Researcher: The target is a DUF4224 domain-containing protein from Comamonas, and the binder is a nanobody.

Target sequence: MAEFLTSQERRELTGFAWRGKQADWLRSKGLPFKTDGSRLIVLRTHVHQWLAGKKFSGGGGVNLGAIK

Starting nanobody: QVQLQESGGGLVQAGGSLRLSCAASERTIRNYIMGWFRQGPGKEREFAAAIFSSGVLTYYADSVKGRFTISRDNDKNTVYLQMNSLKPDDTAVYYCAALWNLRDYGVANENLWDYWGQGTQVTVSS

Folding the sequences together gives this model.
Amino acid sequence: MAEFLTSQERRELTGFAWRGKQADWLRSKGLPFKTDGSRLIVLRTHVHQWLAGKKFSGGGGVNLGAIK
Amino acid sequence: QVQLQESGGGLVQAGGSLRLSCAASERTIRNYIMGWFRQGPGKEREFAAAIFSSGVLTYYADSVKGRFTISRDNDKNTVYLQMNSLKPDDTAVYYCAALWNLRDYGVANENLWDYWGQGTQVTVSS
Repeated sequence: MAEFLTSQERRELTGFAWRGKQADWLRSKGLPFKTDGSRLIVLRTHVHQWLAGKKFSGGGGVNLGAIK
Repeated sequence: QVQLQESGGGLVQAGGSLRLSCAASERTIRNYIMGWFRQGPGKEREFAAAIFSSGVLTYYADSVKGRFTISRDNDKNTVYLQMNSLKPDDTAVYYCAALWNLRDYGVANENLWDYWGQGTQVTVSS
């Protein structure tokens, strides 16, 4: 399977179409992501681990804000 | 508060099928990610399946992928777990759980899954 979530999967995951709101959602939920220009990158394995209850410290690289 | 009640557990022979239901009350599940967890004898509780608000995005543990199907009916406020090709290793107490998809004011709580049901026993015999 693809390593990263697709754009549609990010919309389904976060409930938002806008990158900024998607990033805010990810931060509020403690799910790691990175930015690459205008793209958000979310790993499928991180979503699986997160659903299983894993807590991530500090987020996954550059997320331009603190993970809360 | 969301109150969750599982049903549909029971005794089934290996290779058989069973459908679990999780009825929610107090609030609609439309804005919740819904999930199923299970805890087998002497084991830690483990993730089995999750379904997001729209019903399109789903995730499964490797141990159940291809055999279990999670679904939801937001109008009936219920989530389901269809379990096919059951194995003795699937014997467990199955828990329904709900995760708020949007936190109103931005800060996730210490526990990811907000609400849990009481569990329903599934026993798969040889």

How does this design sit?

Modeller: Its structure, like every structure and outcome here, is computed rather than measured. Numbering runs sequentially along each chain, without an antibody scheme. The nanobody covers a mostly helical surface. Its Ile33, Leu99 and Leu112 meet target Trp50, while its Phe47, Ala50, Phe52, Tyr59 and Trp113 surround target Leu51. Its Ser54 hydrogen-bonds to target Glu12, and the CDR3 backbone bonds to target Trp25 and Lys29.

Researcher: In CDR3, Leu99 and Leu112 both lean on target Trp50. Is the binder improved by Leu99 to Trp with Leu112 to Ile?

Modeller: It appears not; predicted binding worsens. No reliable pose emerges. A bulky ring could crowd target Trp50, but the two substitutions cannot be judged separately.

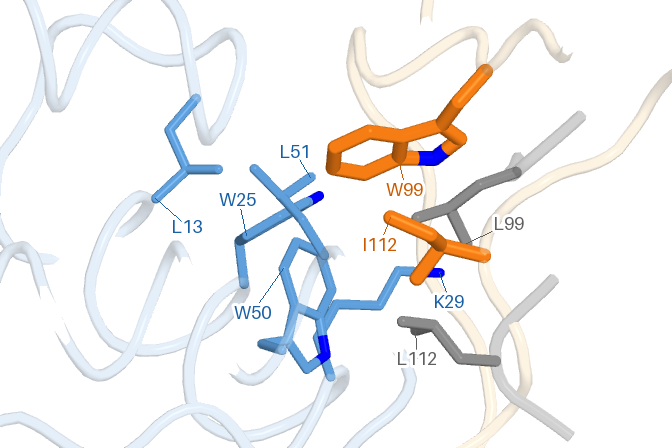
Leu99 to Trp and Leu112 to Ile near target Trp50 and Leu51, with old side chains gray, new ones orange and target residues blue. In every panel, a dashed line is a polar contact in that particular model; the text follows the consensus of the predictions, so the two can differ.

Researcher: Ala50 in CDR2 touches target Leu51. Describe the change in predicted affinity from Ala50 to Pro, together with Leu99 to Val beside target Trp50.

Modeller: Predicted affinity falls. Pro50 still meets target Leu51, but Val99 has no lasting contact. The pose shifts, and despite new contacts elsewhere, binder Tyr59 leaves target Val47 and Leu51. Valine may be too short, or proline may distort the backbone.

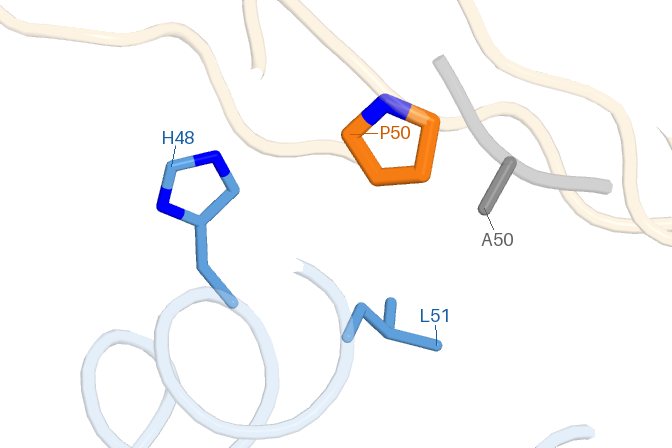
Ala50 to Pro, with target His48 and Leu51.

Researcher: Asn111 in CDR3 has no stable contact, while Leu112 rests against target Trp50. Does Asn111 to Gly with Leu112 to Glu hurt binding?

Modeller: Yes, it is predicted to hurt. Gly111 only grazes the target. Glu112 forms a salt bridge with target Lys55 but gives up Trp50, and an exposed ion pair may not repay that loss.

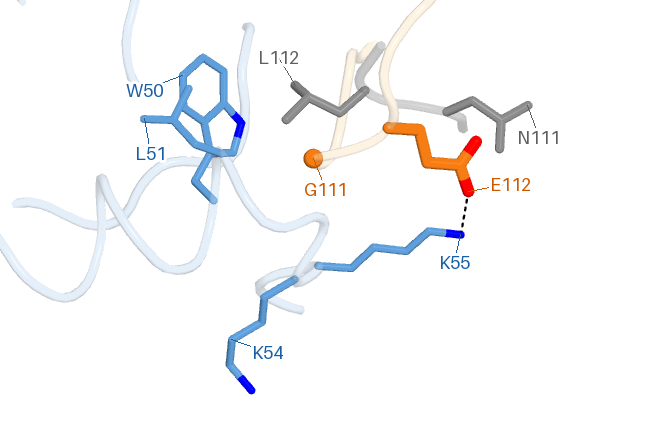
Leu112 to Glu and Asn111 to Gly, near target Trp50, Lys54 and Lys55.

Researcher: Tyr59 in CDR2 lies against target Val47 and Leu51. Tyr59 to Trp: keep or toss?

Modeller: Keep; predicted binding improves, and this mutant becomes the current lead. Trp59 retains those contacts, reaches target Leu5, Arg44 and His48, and hydrogen-bonds to His48. The larger ring probably covers surface that tyrosine leaves open.

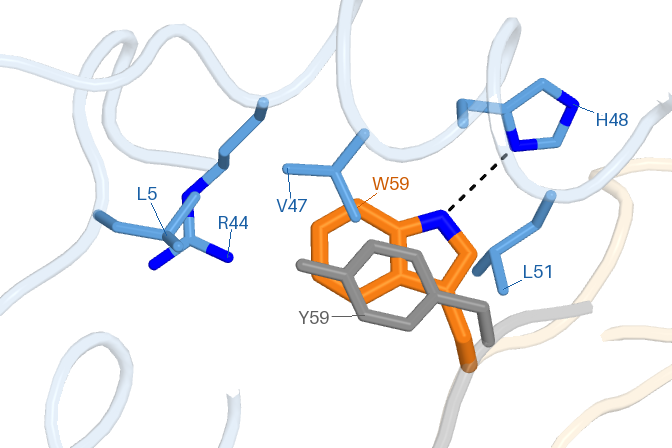
Tyr59 to Trp, with target Leu5, Arg44, Val47, His48 and Leu51.

Researcher: Ile33 in CDR1 touches target Trp50. If the current lead took Ile33 to Trp, would binding suffer?

Modeller: Yes, predicted binding would suffer badly. The complex has no dependable pose, so contacts offer no explanation, though the space may not accept such a different shape.

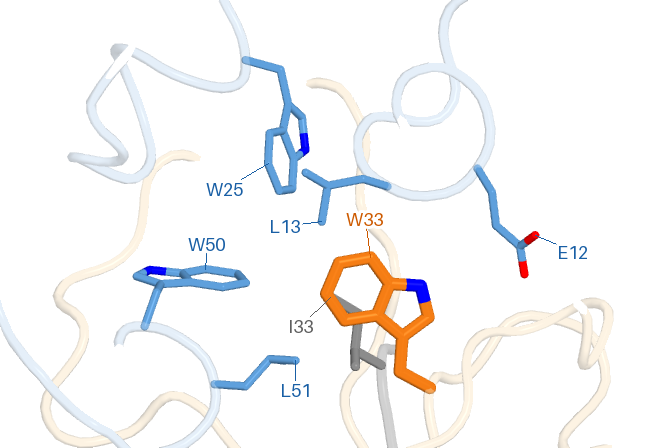
Ile33 to Trp, near target Leu13, Trp25, Trp50 and Leu51.

Researcher: In CDR2, Ala50 meets target Leu51 and Ser54 bonds to target Glu12. Predict the effect of Ala50 to Thr with Ser54 to Thr on complex formation.

Modeller: It is predicted to be strongly disfavoured. Thr50 still touches target Leu51, but Thr54 loses the hydrogen bond. Binder Ile33 also parts from target Trp50, and binder Trp113 no longer nestles against Leu51. Either added methyl group might disturb a close fit.

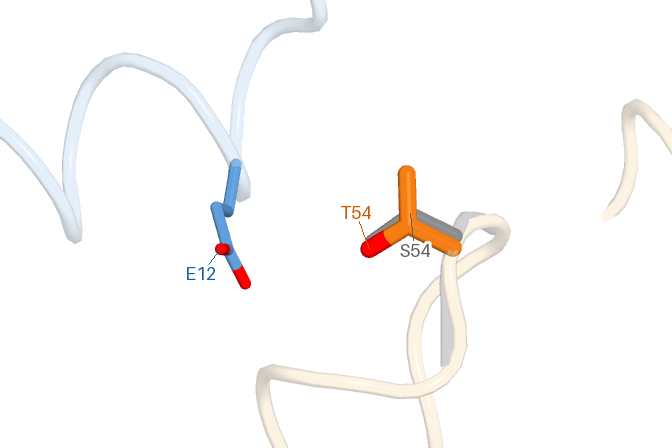
Ser54 to Thr, beside target Glu12.

Researcher: Back to Ile33, against target Trp50. Is the binder improved by Ile33 to Leu?

Modeller: It appears not; predicted binding worsens sharply. The nanobody adopts a different pose, with Leu33 making no steady contact. Leucine is the same size as isoleucine but branches farther from the backbone, so together with the tryptophan mutant, this suggests that exact shape matters here.

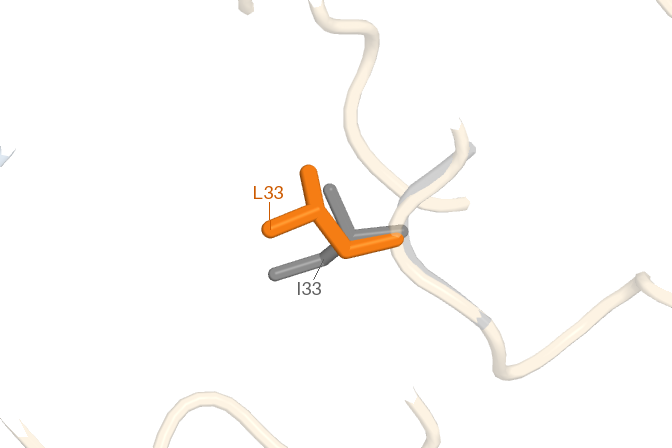
Ile33 to Leu, with the old binder laid onto the new pose and no target residue close enough to draw.

Researcher: How does predicted affinity change with Ala50 to Leu alone, where alanine touches target Leu51?

Modeller: It falls steeply, and no trustworthy pose is found. Leucine would seem a natural partner for another leucine, but there is probably too little room.

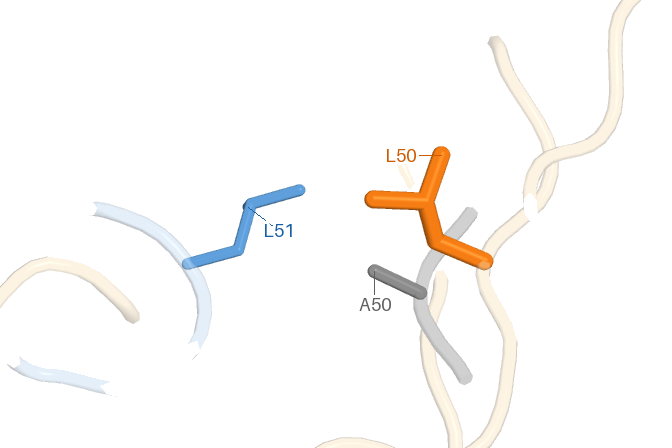
Ala50 to Leu, beside target Leu51.

Researcher: Trp59 spans target Leu5, Arg44, Val47, His48 and Leu51. Does Trp59 to Gly hurt binding?

Modeller: Yes, severely, according to the prediction. Gly59 merely brushes target His48. CDR2 gains contacts with target Glu12, but CDR3 loses backbone bonds to target Trp25 and Lys29. The ring seems to help seat the whole nanobody.

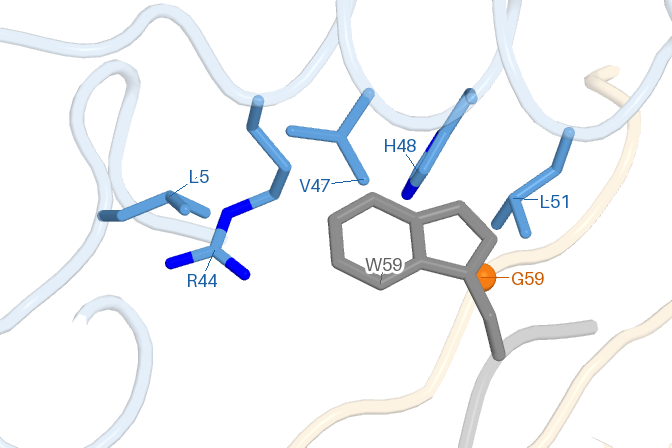
Trp59 to Gly, with target Leu5, Arg44, Val47, His48 and Leu51.

Researcher: Leu112 rests on target Trp50. Leu112 to Asn: keep or toss?

Modeller: Keep; predicted binding improves, so the current lead now carries Trp59 and Asn112. Asparagine still touches target Trp50, hydrogen-bonds to the backbone of Trp50 and Lys54, and both touches and bonds to Lys55. Framework Phe37 also gains target Ala52. A compact amide probably suits the exposed backbone where this helix ends, and unlike glutamate it can donate hydrogen bonds.

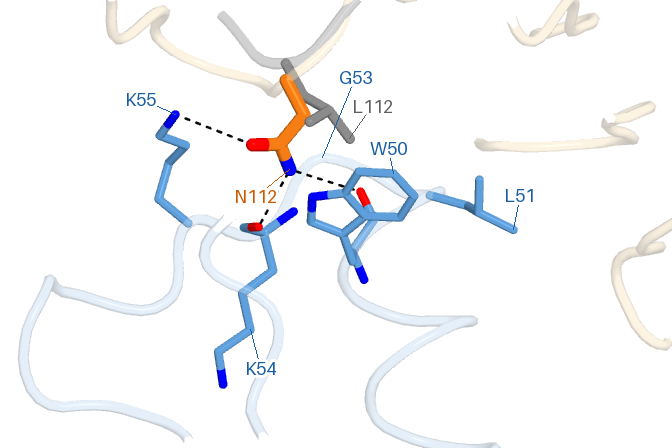
Leu112 to Asn, near target Trp50, Lys54 and Lys55.

Researcher: Next to Asn112 and its bonds, Trp113 touches target Leu51 and bonds to its backbone. Would binding suffer with Asn112 to Thr and Trp113 to Phe?

Modeller: Yes, predicted binding would suffer greatly. Thr112 only skims target Lys55. Phe113 still meets target Leu51 but lacks the ring NH for the hydrogen bond. Binder Ile33 and Phe37 lose their contacts too. The missing bonds are a likely cause, though neither substitution is isolated.

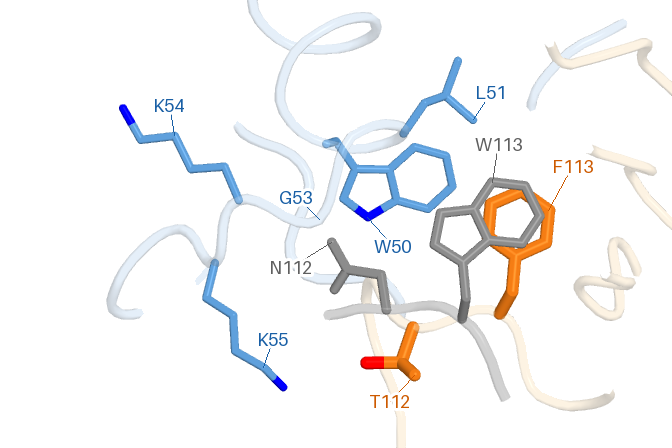
Asn112 to Thr and Trp113 to Phe, near target Trp50, Leu51, Lys54 and Lys55.

Researcher: Asn111 now grazes target Gly53 and Lys55. What does Asn111 to Gly alone do to complex formation?

Modeller: It is predicted to leave it about the same, and the current lead stays. Gly111 also makes only glancing contact. Binder Asn109 trades a bond to target Lys55 for one to Ser28, while Asn112 loses its bond to Trp50 and Phe37 its contact with Ala52. This tolerance points to Glu112 as the problem in the earlier pair, although the background differs.

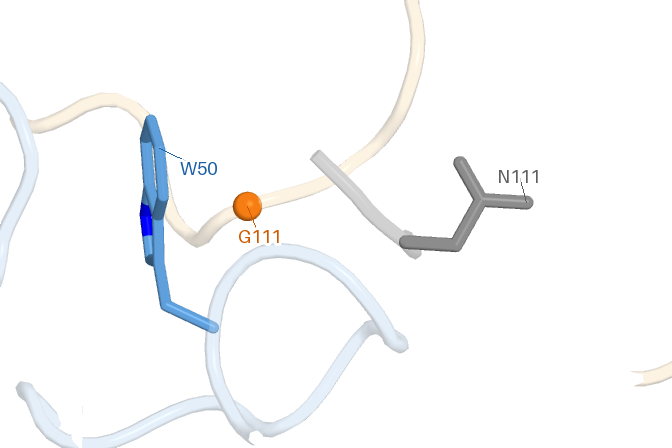
Asn111 to Gly near target Trp50, with the old binder laid onto the new pose.

Researcher: In CDR3, the Asn101 backbone bonds to target Trp25, and Tyr105 has no settled contact. Is the binder improved by Asn101 to Gln with Tyr105 to Gly?

Modeller: It appears so; predicted binding improves, and both substitutions join the current lead. Gln101 keeps the bond to target Trp25 and adds hydrogen bonds to the backbone of Glu12 and Leu13. Its extra length plausibly brings the amide within reach. Gly105 stays off the target but could alter the loop, so neither gets sole credit.

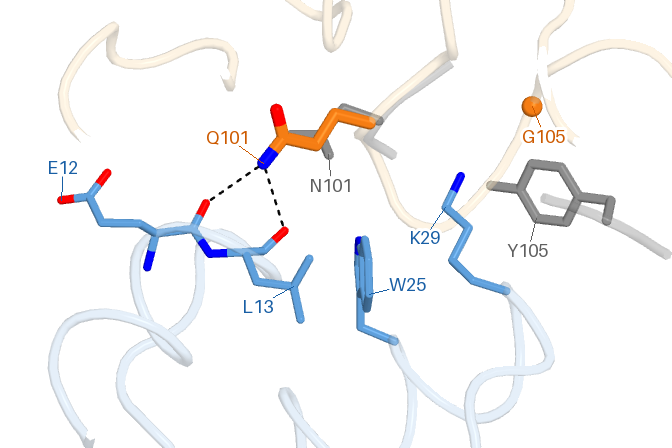
Asn101 to Gln and Tyr105 to Gly, near target Glu12, Leu13 and Trp25.

Researcher: Leu99 still touches target Trp50. Describe the change in predicted affinity from Leu99 to Gly.

Modeller: Predicted affinity falls. Gly99 loses that contact. Binder Asn112 gains a bond to target Trp50, but both it and Asn109 loosen their hold on Lys55. Leucine seems to be the right size to cover the tryptophan, consistent with the earlier valine and tryptophan mutants.

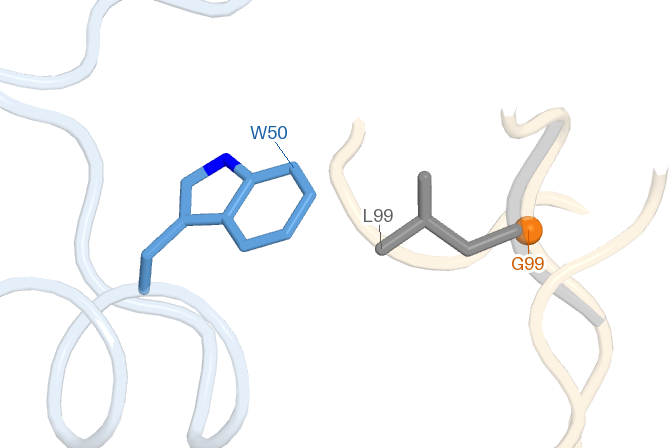
Leu99 to Gly, beside target Trp50.

Researcher: Ala50 remains against target Leu51. Does Ala50 to Tyr hurt binding?

Modeller: Yes, it is predicted to hurt a great deal. Tyr50 touches target His48 and Leu51 and hydrogen-bonds to His48, but the pose shifts. Binder Phe47 loses those same two residues, and Ile33 moves from target Trp50 to Leu13. The ring apparently gains its contacts by displacing its neighbours, which again suggests a cramped position.

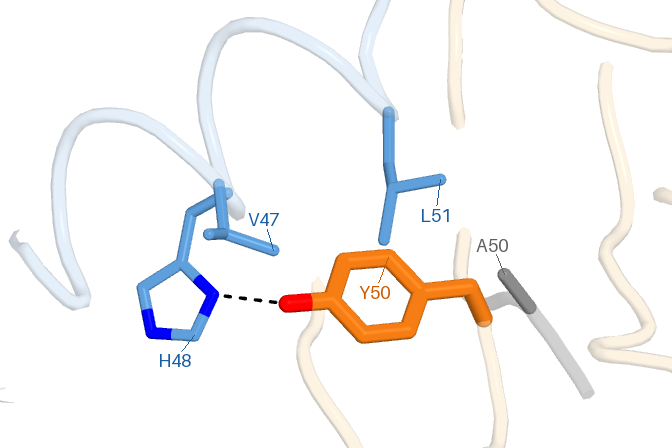
Ala50 to Tyr, with target Val47, His48 and Leu51.

Researcher: Trp59 covers the patch around target His48, and Glu110 in CDR3 lightly touches target Gly53 and Lys55. Trp59 to Tyr with Glu110 to Val: keep or toss?

Modeller: Toss; predicted binding worsens greatly. Tyr59 touches target Val47, His48 and Leu51 but loses Leu5, Arg44 and the hydrogen bond. Val110 remains marginal, and binder Phe37, Ser54 and Asn112 each lose contact. The earlier comparison of tyrosine and tryptophan implicates position 59, though removing a negative charge near target Lys55 may contribute.

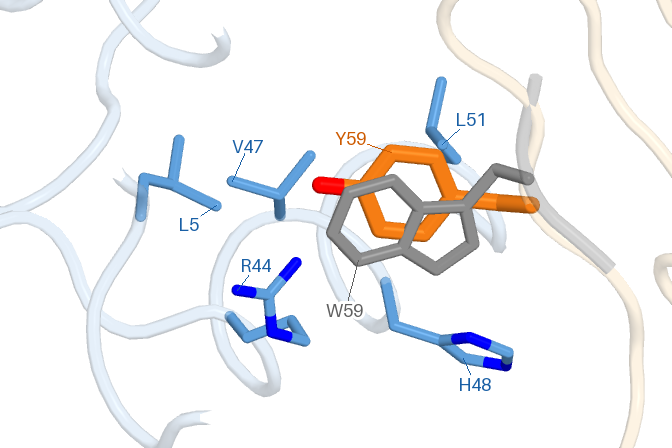
Trp59 to Tyr, with target Leu5, Arg44, Val47, His48 and Leu51.

Researcher: Which design is best overall?

Modeller: The one combining Tyr59 to Trp, Leu112 to Asn, Asn101 to Gln and Tyr105 to Gly. It is predicted to bind far better than the starting design, with a confidently modelled interface.

Final sequence: QVQLQESGGGLVQAGGSLRLSCAASERTIRNYIMGWFRQGPGKEREFAAAIFSSGVLTWYADSVKGRFTISRDNDKNTVYLQMNSLKPDDTAVYYCAALWQLRDGGVANENNWDYWGQGTQVTVSS

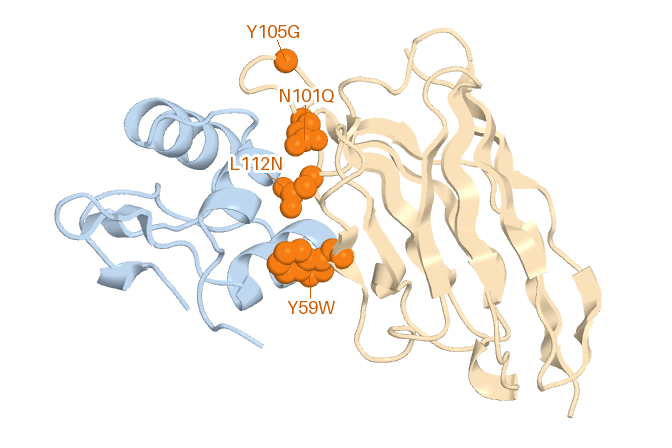
The final complex, with the target pale blue, the binder pale orange and side chains that differ from the start as orange spheres.

Researcher: What does this target want from a binder?

Modeller: The predictions favour a closely fitted hydrophobic centre around target Trp50 and Leu51. On the binder, that means isoleucine at 33, leucine at 99 and a small alanine at 50, flanked by the aromatic Phe47, Phe52 and Trp113. Position 59 wants tryptophan, to span target Leu5, Arg44, Val47, His48 and Leu51.

At the edges, they favour neutral hydrogen-bonding side chains: Asn112 for the target backbone at Trp50 and Lys54, and probably Gln101 for the backbone at Glu12 and Leu13. Ser54 and Trp113 supply bonds that seem worth preserving, while position 111 tolerates glycine.

They argue against enlarging position 50, reshaping 33, or shrinking 59 or 99. A new salt bridge or hydrogen bond also looks a poor trade when it costs contact with the hydrophobic centre.